The target is a limonene-1,2-epoxide hydrolase domain-containing protein from Pseudomonadota: MTRAPFDIIREFLDAWSTGPEPLEKAIRDLFRADTEWINMGLSKTVGPDQALAMGAKFEAAMGYAKITVETLHIAANGNVVLTERMDRLIAADGREIGAFALAGIFELDHDGKLIRWRDYTDPSAVAAIRGH

The starting antibody Fv, numbered sequentially along each chain: VH: QVQLVQSGAEVKKPGASVKVSCKASGYTFKTYAMEWVRQAPRQGLEWMGEIGPSFVPPRLNQKFKDRVTMTRDTSTSTVYMELSSLRSEDTAVYYCARDDGFSGFDYWGQGTLVTVSS VL: DIVMTQTPLSLSVTPGQPASISCRSSQSLREILGFKLLYWYLHKPGQPPQLLIYEVSKRASGVPDRFSGSGSGTDFTLKISRVEAEDVGVYYCMQYLQDPLTFGGGTKVEIK

Here is the predicted structure of the unmutated complex.
Amino acid sequence: MTRAPFDIIREFLDAWSTGPEPLEKAIRDLFRADTEWINMGLSKTVGPDQALAMGAKFEAAMGYAKITVETLHIAANGNVVLTERMDRLIAADGREIGAFALAGIFELDHDGKLIRWRDYTDPSAVAAIRGH
Amino acid sequence: QVQLVQSGAEVKKPGASVKVSCKASGYTFKTYAMEWVRQAPRQGLEWMGEIGPSFVPPRLNQKFKDRVTMTRDTSTSTVYMELSSLRSEDTAVYYCARDDGFSGFDYWGQGTLVTVSS
Amino acid sequence: DIVMTQTPLSLSVTPGQPASISCRSSQSLREILGFKLLYWYLHKPGQPPQLLIYEVSKRASGVPDRFSGSGSGTDFTLKISRVEAEDVGVYYCMQYLQDPLTFGGGTKVEIK
């Protein structure tokens, strides 16, 4: 059976909480070489290598050990998946460093690969976490 | 307390390779990227590339892409930069530097002079 | 490649007097994830380079408050309010917006 876009994205988001090797694999499996990942007004990467590099730099700068992704709402319209999420930065000792409320849009091609991912959040939340 | 200690000076002939090591101490090695920067005599600083933590592949300045290899050994907290097909223009002091995410290159090694002469 | 142009190439300053160094990028240095991607390094004689200013205006640990950075877009400035003998060296700006990371050509500061 062809996997539904809803299931592809839910499984992808779940991988974020499982560890670095499963997450790396999930990104490389979903992303094309030209996939655009855009944090609106904050960052943009093209392809899986840039995405992984940006994540590593953000991790080092923010000091977290993992991100947990809580999907609050998810819906699909054809190959477009819409999410509302709460993403949390968790320190090695389990302390929450910060949290981002996000709306995300995932555009898939007919093979279930990611064309574009746009996340929308309040930019001031990033600044507040960095300032603490 | 953060310390980056590089291998000693090297004298090489054109066409040879050089491998410079950078041993880190005083911090959690696996969470930081390492940068390589060189300075030729009477010239400015030139970025060669970065080796990221974990499974992130190196990012290389395209000027050096075919001649430079960067590796890391987490068990010894050591990063390596190997430059092949050396030319006289590669005579320079080579620095490793720790990258603290977007906070810049906050700690630098002492530098390794590589001299390429015929 | 983003070209970073520094002026002046050298500066001879009487001790206790101010100094100002300009850095101009060939394209606007936008922020990534709220990080400002312009940095200043000081290369003192006989020492490796050291980070002086990060994110345009933030002083690195141990850097005296006589050093200040400012700017946005394509134009950035490093100011030293009162130059001291220990400030002698070559100052470099660097951009971190896109690969390859590039430095300015350097500004040599000397005491006269």

All structures and binding effects here are computed predictions, not measurements.

VL Phe35 rests against target Phe58, Ala61 and Arg130. How does asparagine in its place alter recognition of the target?

Prediction: Recognition worsens sharply, and the starting design remains the parent. No reliable pose emerges, but a small polar amide probably cannot replace the ring's nonpolar packing.

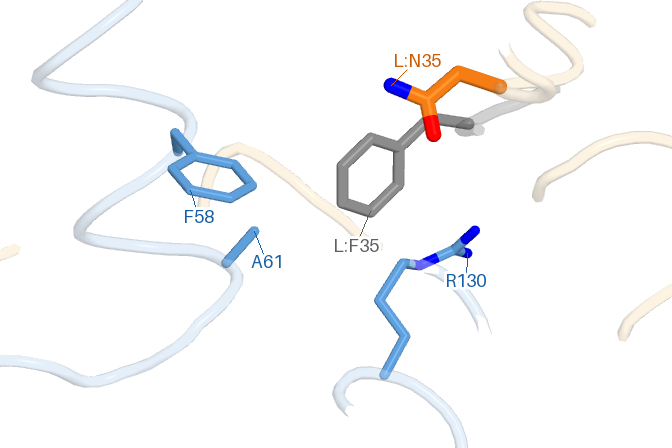
Asparagine (orange) in place of VL Phe35 (gray), overlaid on the parent's pose, with target Phe58, Ala61 and Arg130 (blue). The close-ups each come from a single predicted structure, whose polar contacts are dashed; the text goes by what most predictions agree on, which may be fewer bonds.

VH Pro57 touches target Asp49. What does tryptophan in its place do to affinity?

Prediction: It greatly lowers computed affinity, so the parent stays. The mutant cannot be placed with confidence; the indole may be too bulky, or the loop may need proline's rigidity.

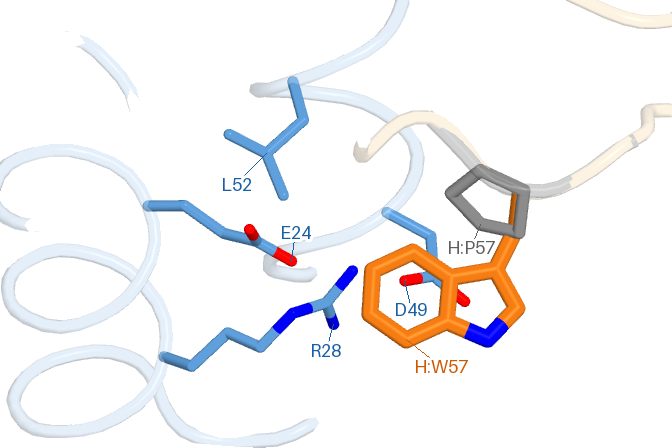
Tryptophan in place of VH Pro57, overlaid on the parent's pose near target Asp49 and Leu52.

VH Phe102 lies against target Lys57. What would you expect alanine in its place to do to binding strength?

Prediction: Probably weaken it severely, and the mutation is dropped. There is no dependable pose, though removing the ring plausibly leaves a gap in the interface.

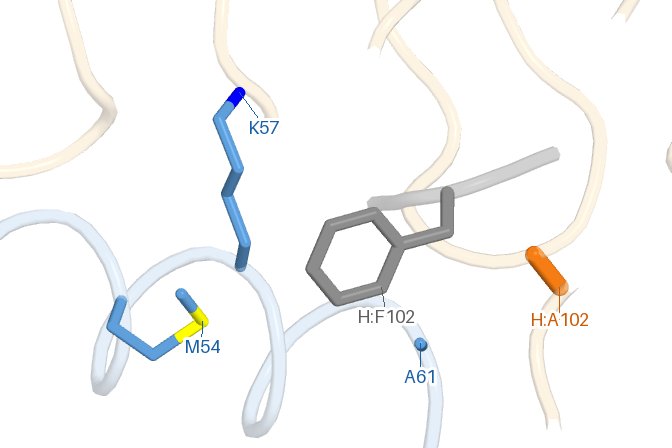
Alanine in place of VH Phe102, overlaid on the parent's pose beside target Met54, Lys57 and Ala61.

VH Phe55 contacts target Pro20, Glu24 and Leu52. Should we expect arginine in its place to boost binding?

Prediction: No, expect little change, and phenylalanine stays. Arginine forms a salt bridge with target Glu24, and its backbone hydrogen-bonds to target Arg28. These gains may offset the lost nonpolar packing.

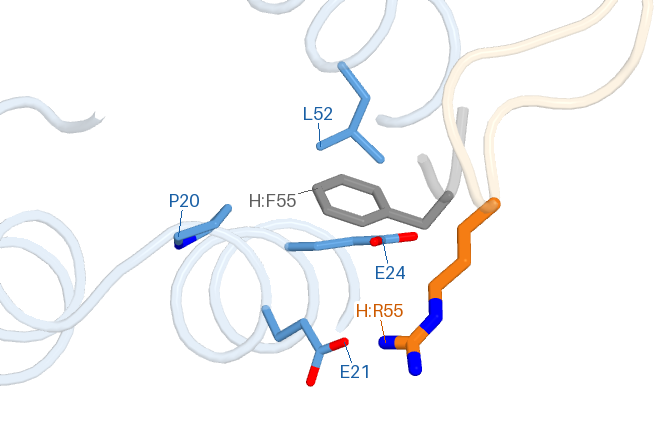
Arginine in place of VH Phe55, with target Pro20, Glu21, Glu24 and Leu52.

VH Thr31 only grazes target Ala60. Before lysine in its place goes on the order sheet, does it hurt binding?

Prediction: No, it is predicted to help, and this mutant becomes the parent. Lysine brushes target Glu59, Ala60, Tyr64 and Ala65. Elsewhere, the VH Phe55 backbone gains a hydrogen bond to target Arg28, while VL Ile32 loses contact with target Ser43. Attraction to the glutamate may contribute, though such light contacts leave the cause uncertain.

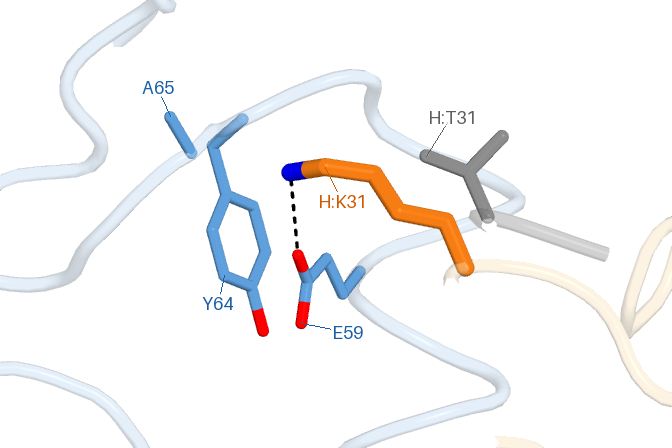
Lysine in place of VH Thr31, with target Glu59, Tyr64 and Ala65.

In this parent, VH Phe102 meets target Met54, Lys57 and Ala61. How does aspartate in its place alter recognition?

Prediction: Modelled recognition becomes far worse, and the parent stands. No convincing pose is found. Despite the nearby target lysine, this site seems to need nonpolar bulk more than a complementary charge.

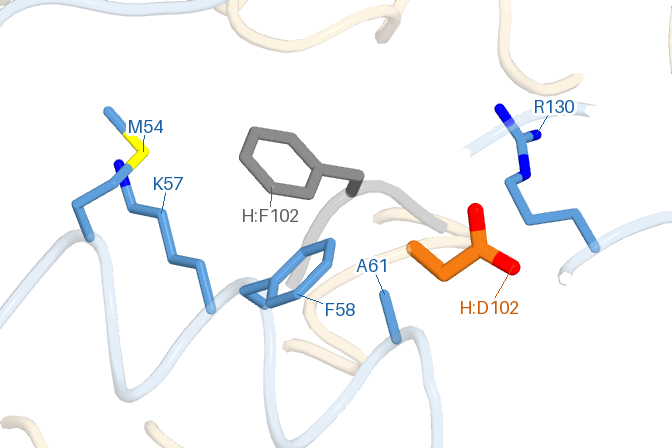
Aspartate in place of VH Phe102, overlaid on the parent's pose among target Met54, Lys57, Phe58 and Ala61.

VL Leu33 shares a backbone hydrogen bond with target Leu42 and nestles against target Leu42, Ser43, Met54 and Phe58. What does proline in its place do to affinity?

Prediction: Expected affinity falls steeply, so leucine stays. The pose is uncertain. Proline lacks both leucine's reach and a backbone amide hydrogen, and either loss could matter.

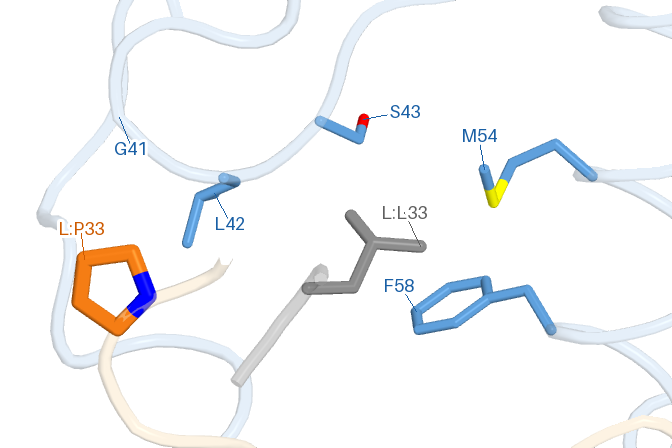
Proline in place of VL Leu33, overlaid on the parent's pose beside target Leu42, Ser43, Met54 and Phe58.

Given those same leucine contacts, what would you expect valine in place of VL Leu33 to do to binding?

Prediction: Probably weaken it greatly, and the parent is kept. The backbone bond to target Leu42 survives, but valine packs only against target Phe58, and VH Phe55 loses its bond to target Arg28. This suggests that the backbone pairing is insufficient without leucine's longer side chain.

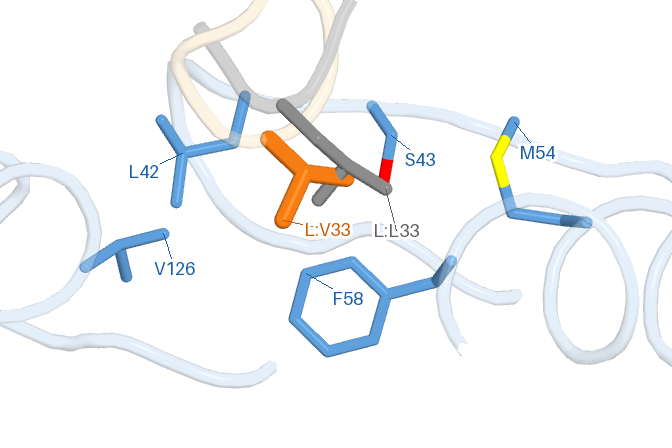
Valine in place of VL Leu33, with target Leu42, Ser43, Met54 and Phe58.

VH Gly101 makes faint contact with target Lys57 and Ala60. Should we expect arginine in its place to boost binding?

Prediction: No, expect a large decline; glycine is retained. With no trustworthy pose, the reason is tentative: arginine may crowd the interface, repel the target lysine or disturb a loop shape that needs glycine.

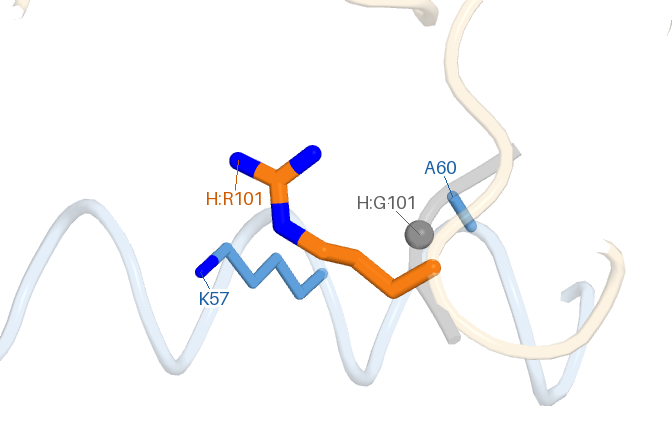
Arginine in place of VH Gly101, overlaid on the parent's pose near target Lys57 and Ala60.

VH Phe102 still sits against target Met54, Lys57 and Ala61. Before we order methionine in its place, does it hurt binding?

Prediction: Yes, predicted binding suffers badly, and the parent stays. The mutant has no reliable pose. Since methionine fares poorly along with alanine and aspartate, nonpolar character alone seems insufficient, and the flat, rigid ring probably matters.

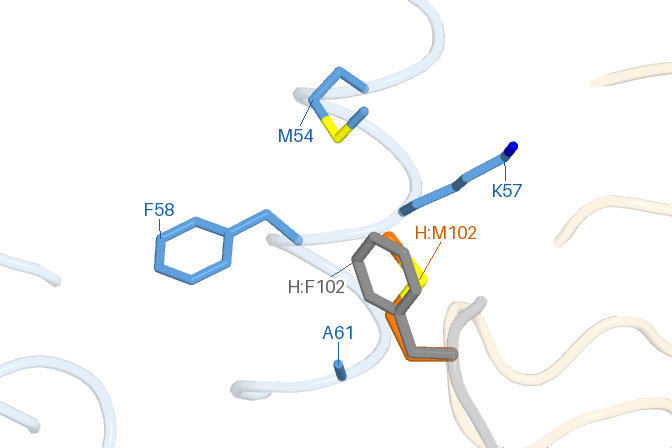
Methionine in place of VH Phe102, with target Met54, Lys57, Phe58 and Ala61.

VH Ser103 has no consistent contact with the target. How does leucine in its place alter recognition?

Prediction: Modelled recognition improves, and the mutation is carried forward. Leucine reaches target Ala61, probably extending the nonpolar contact along that helix.

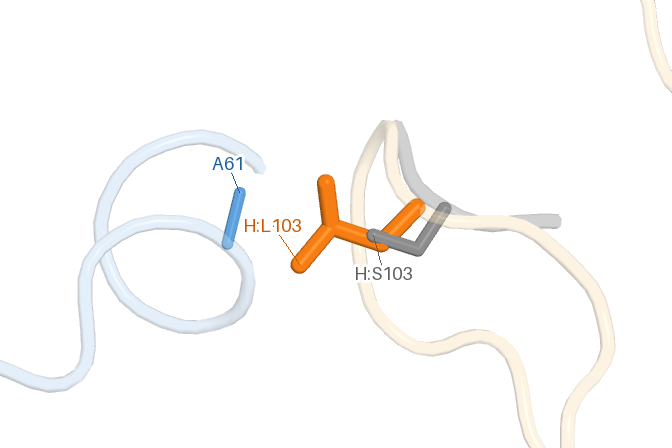
Leucine in place of VH Ser103, with target Ala61.

VH Glu50 forms a salt bridge with target Lys57. What does lysine in place of this glutamate do to affinity?

Prediction: It lowers computed affinity drastically, so glutamate remains. No clear pose results, but the charge reversal presumably turns attraction into repulsion.

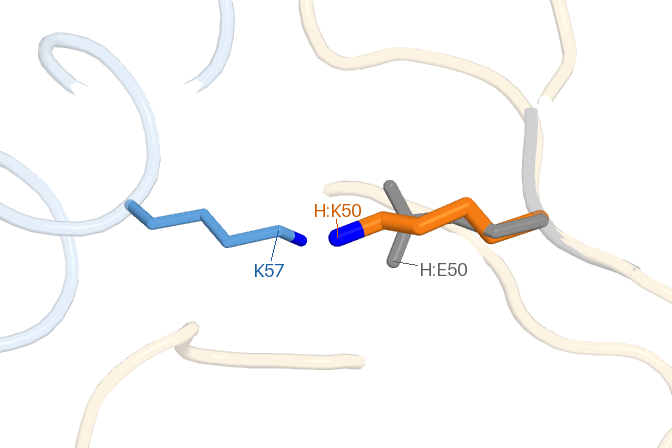
Lysine in place of VH Glu50, overlaid on the parent's pose beside target Lys57.

VH Asp100 scarcely reaches target Ala60 and Ala61. What, if anything, would you expect arginine in its place to do to binding?

Prediction: Probably strengthen it, and this mutant becomes the parent. Arginine hydrogen-bonds to the backbones of both alanines, and its own backbone bonds to that of target Ala61. VH Phe55 also gains contact with target Glu21, and VH Phe102 with target Phe58. A long, positive hydrogen-bond donor likely suits the exposed carbonyls near the helix's end better than aspartate does.

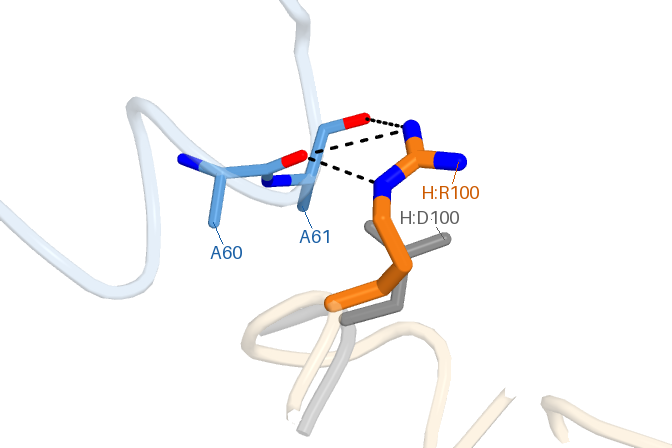
Arginine in place of VH Asp100, with target Ala60 and Ala61.

VL Ile32 leans on target Met54. Should we expect tryptophan in its place to boost binding?

Prediction: No, expect a decline, so isoleucine stays. Tryptophan lies against target Ser43 and Lys44 instead, and VH Phe102 also loses contact with target Met54. The new contacts apparently fail to make up for the packing lost around that methionine.

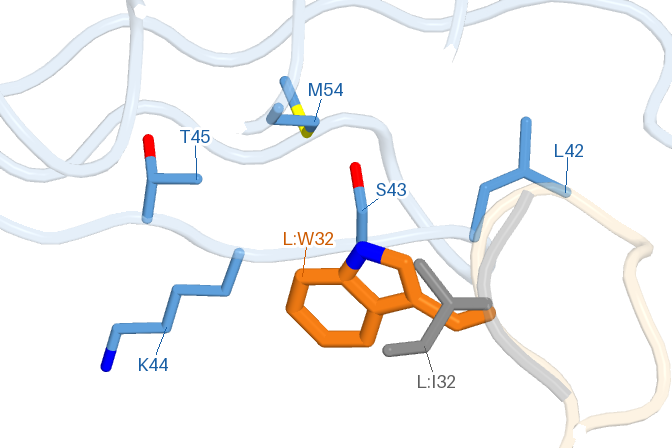
Tryptophan in place of VL Ile32, with target Ser43, Lys44 and Met54.

The best design, predicted to bind far better than the start, has lysine in place of VH Thr31, arginine in place of VH Asp100 and leucine in place of VH Ser103: VH: QVQLVQSGAEVKKPGASVKVSCKASGYTFKKYAMEWVRQAPRQGLEWMGEIGPSFVPPRLNQKFKDRVTMTRDTSTSTVYMELSSLRSEDTAVYYCARDRGFLGFDYWGQGTLVTVSS VL: DIVMTQTPLSLSVTPGQPASISCRSSQSLREILGFKLLYWYLHKPGQPPQLLIYEVSKRASGVPDRFSGSGSGTDFTLKISRVEAEDVGVYYCMQYLQDPLTFGGGTKVEIK

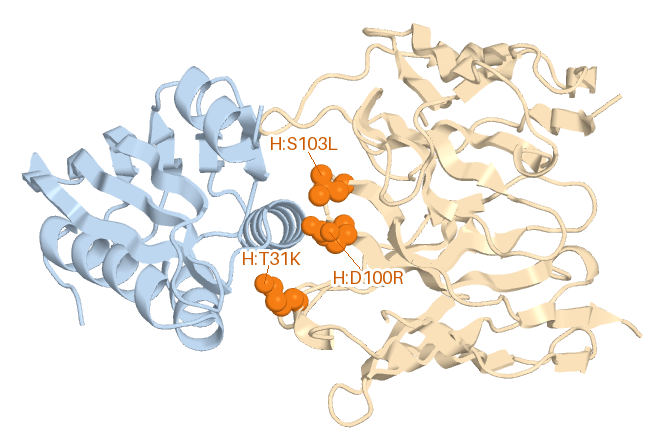
The final complex, with the target pale blue, the binder pale orange and the side chains that differ from the start as orange spheres.

The predictions favor surrounding target Lys57 with acidic partners at VH Glu50 and Asp99, and aromatic rings at VH Phe102 and VL Tyr96. The nonpolar patch of target Met54, Phe58 and Ala61 prefers VL Ile32, Leu33 and Phe35 together with VH Phe102 and Leu103. Near that helix's end, long basic side chains are favored: VH Arg100 bonds to the target backbone, and in the final model VH Lys31 forms a salt bridge with target Glu59 and a hydrogen bond to the backbone of target Tyr64.

VH position 55 accepts phenylalanine or arginine. The predictions argue against reversing the charge of VH Glu50, removing the rings of VH Phe102 or VL Phe35, shortening VL Leu33, or putting bulky residues at VH Pro57, VH Gly101 or VL Ile32.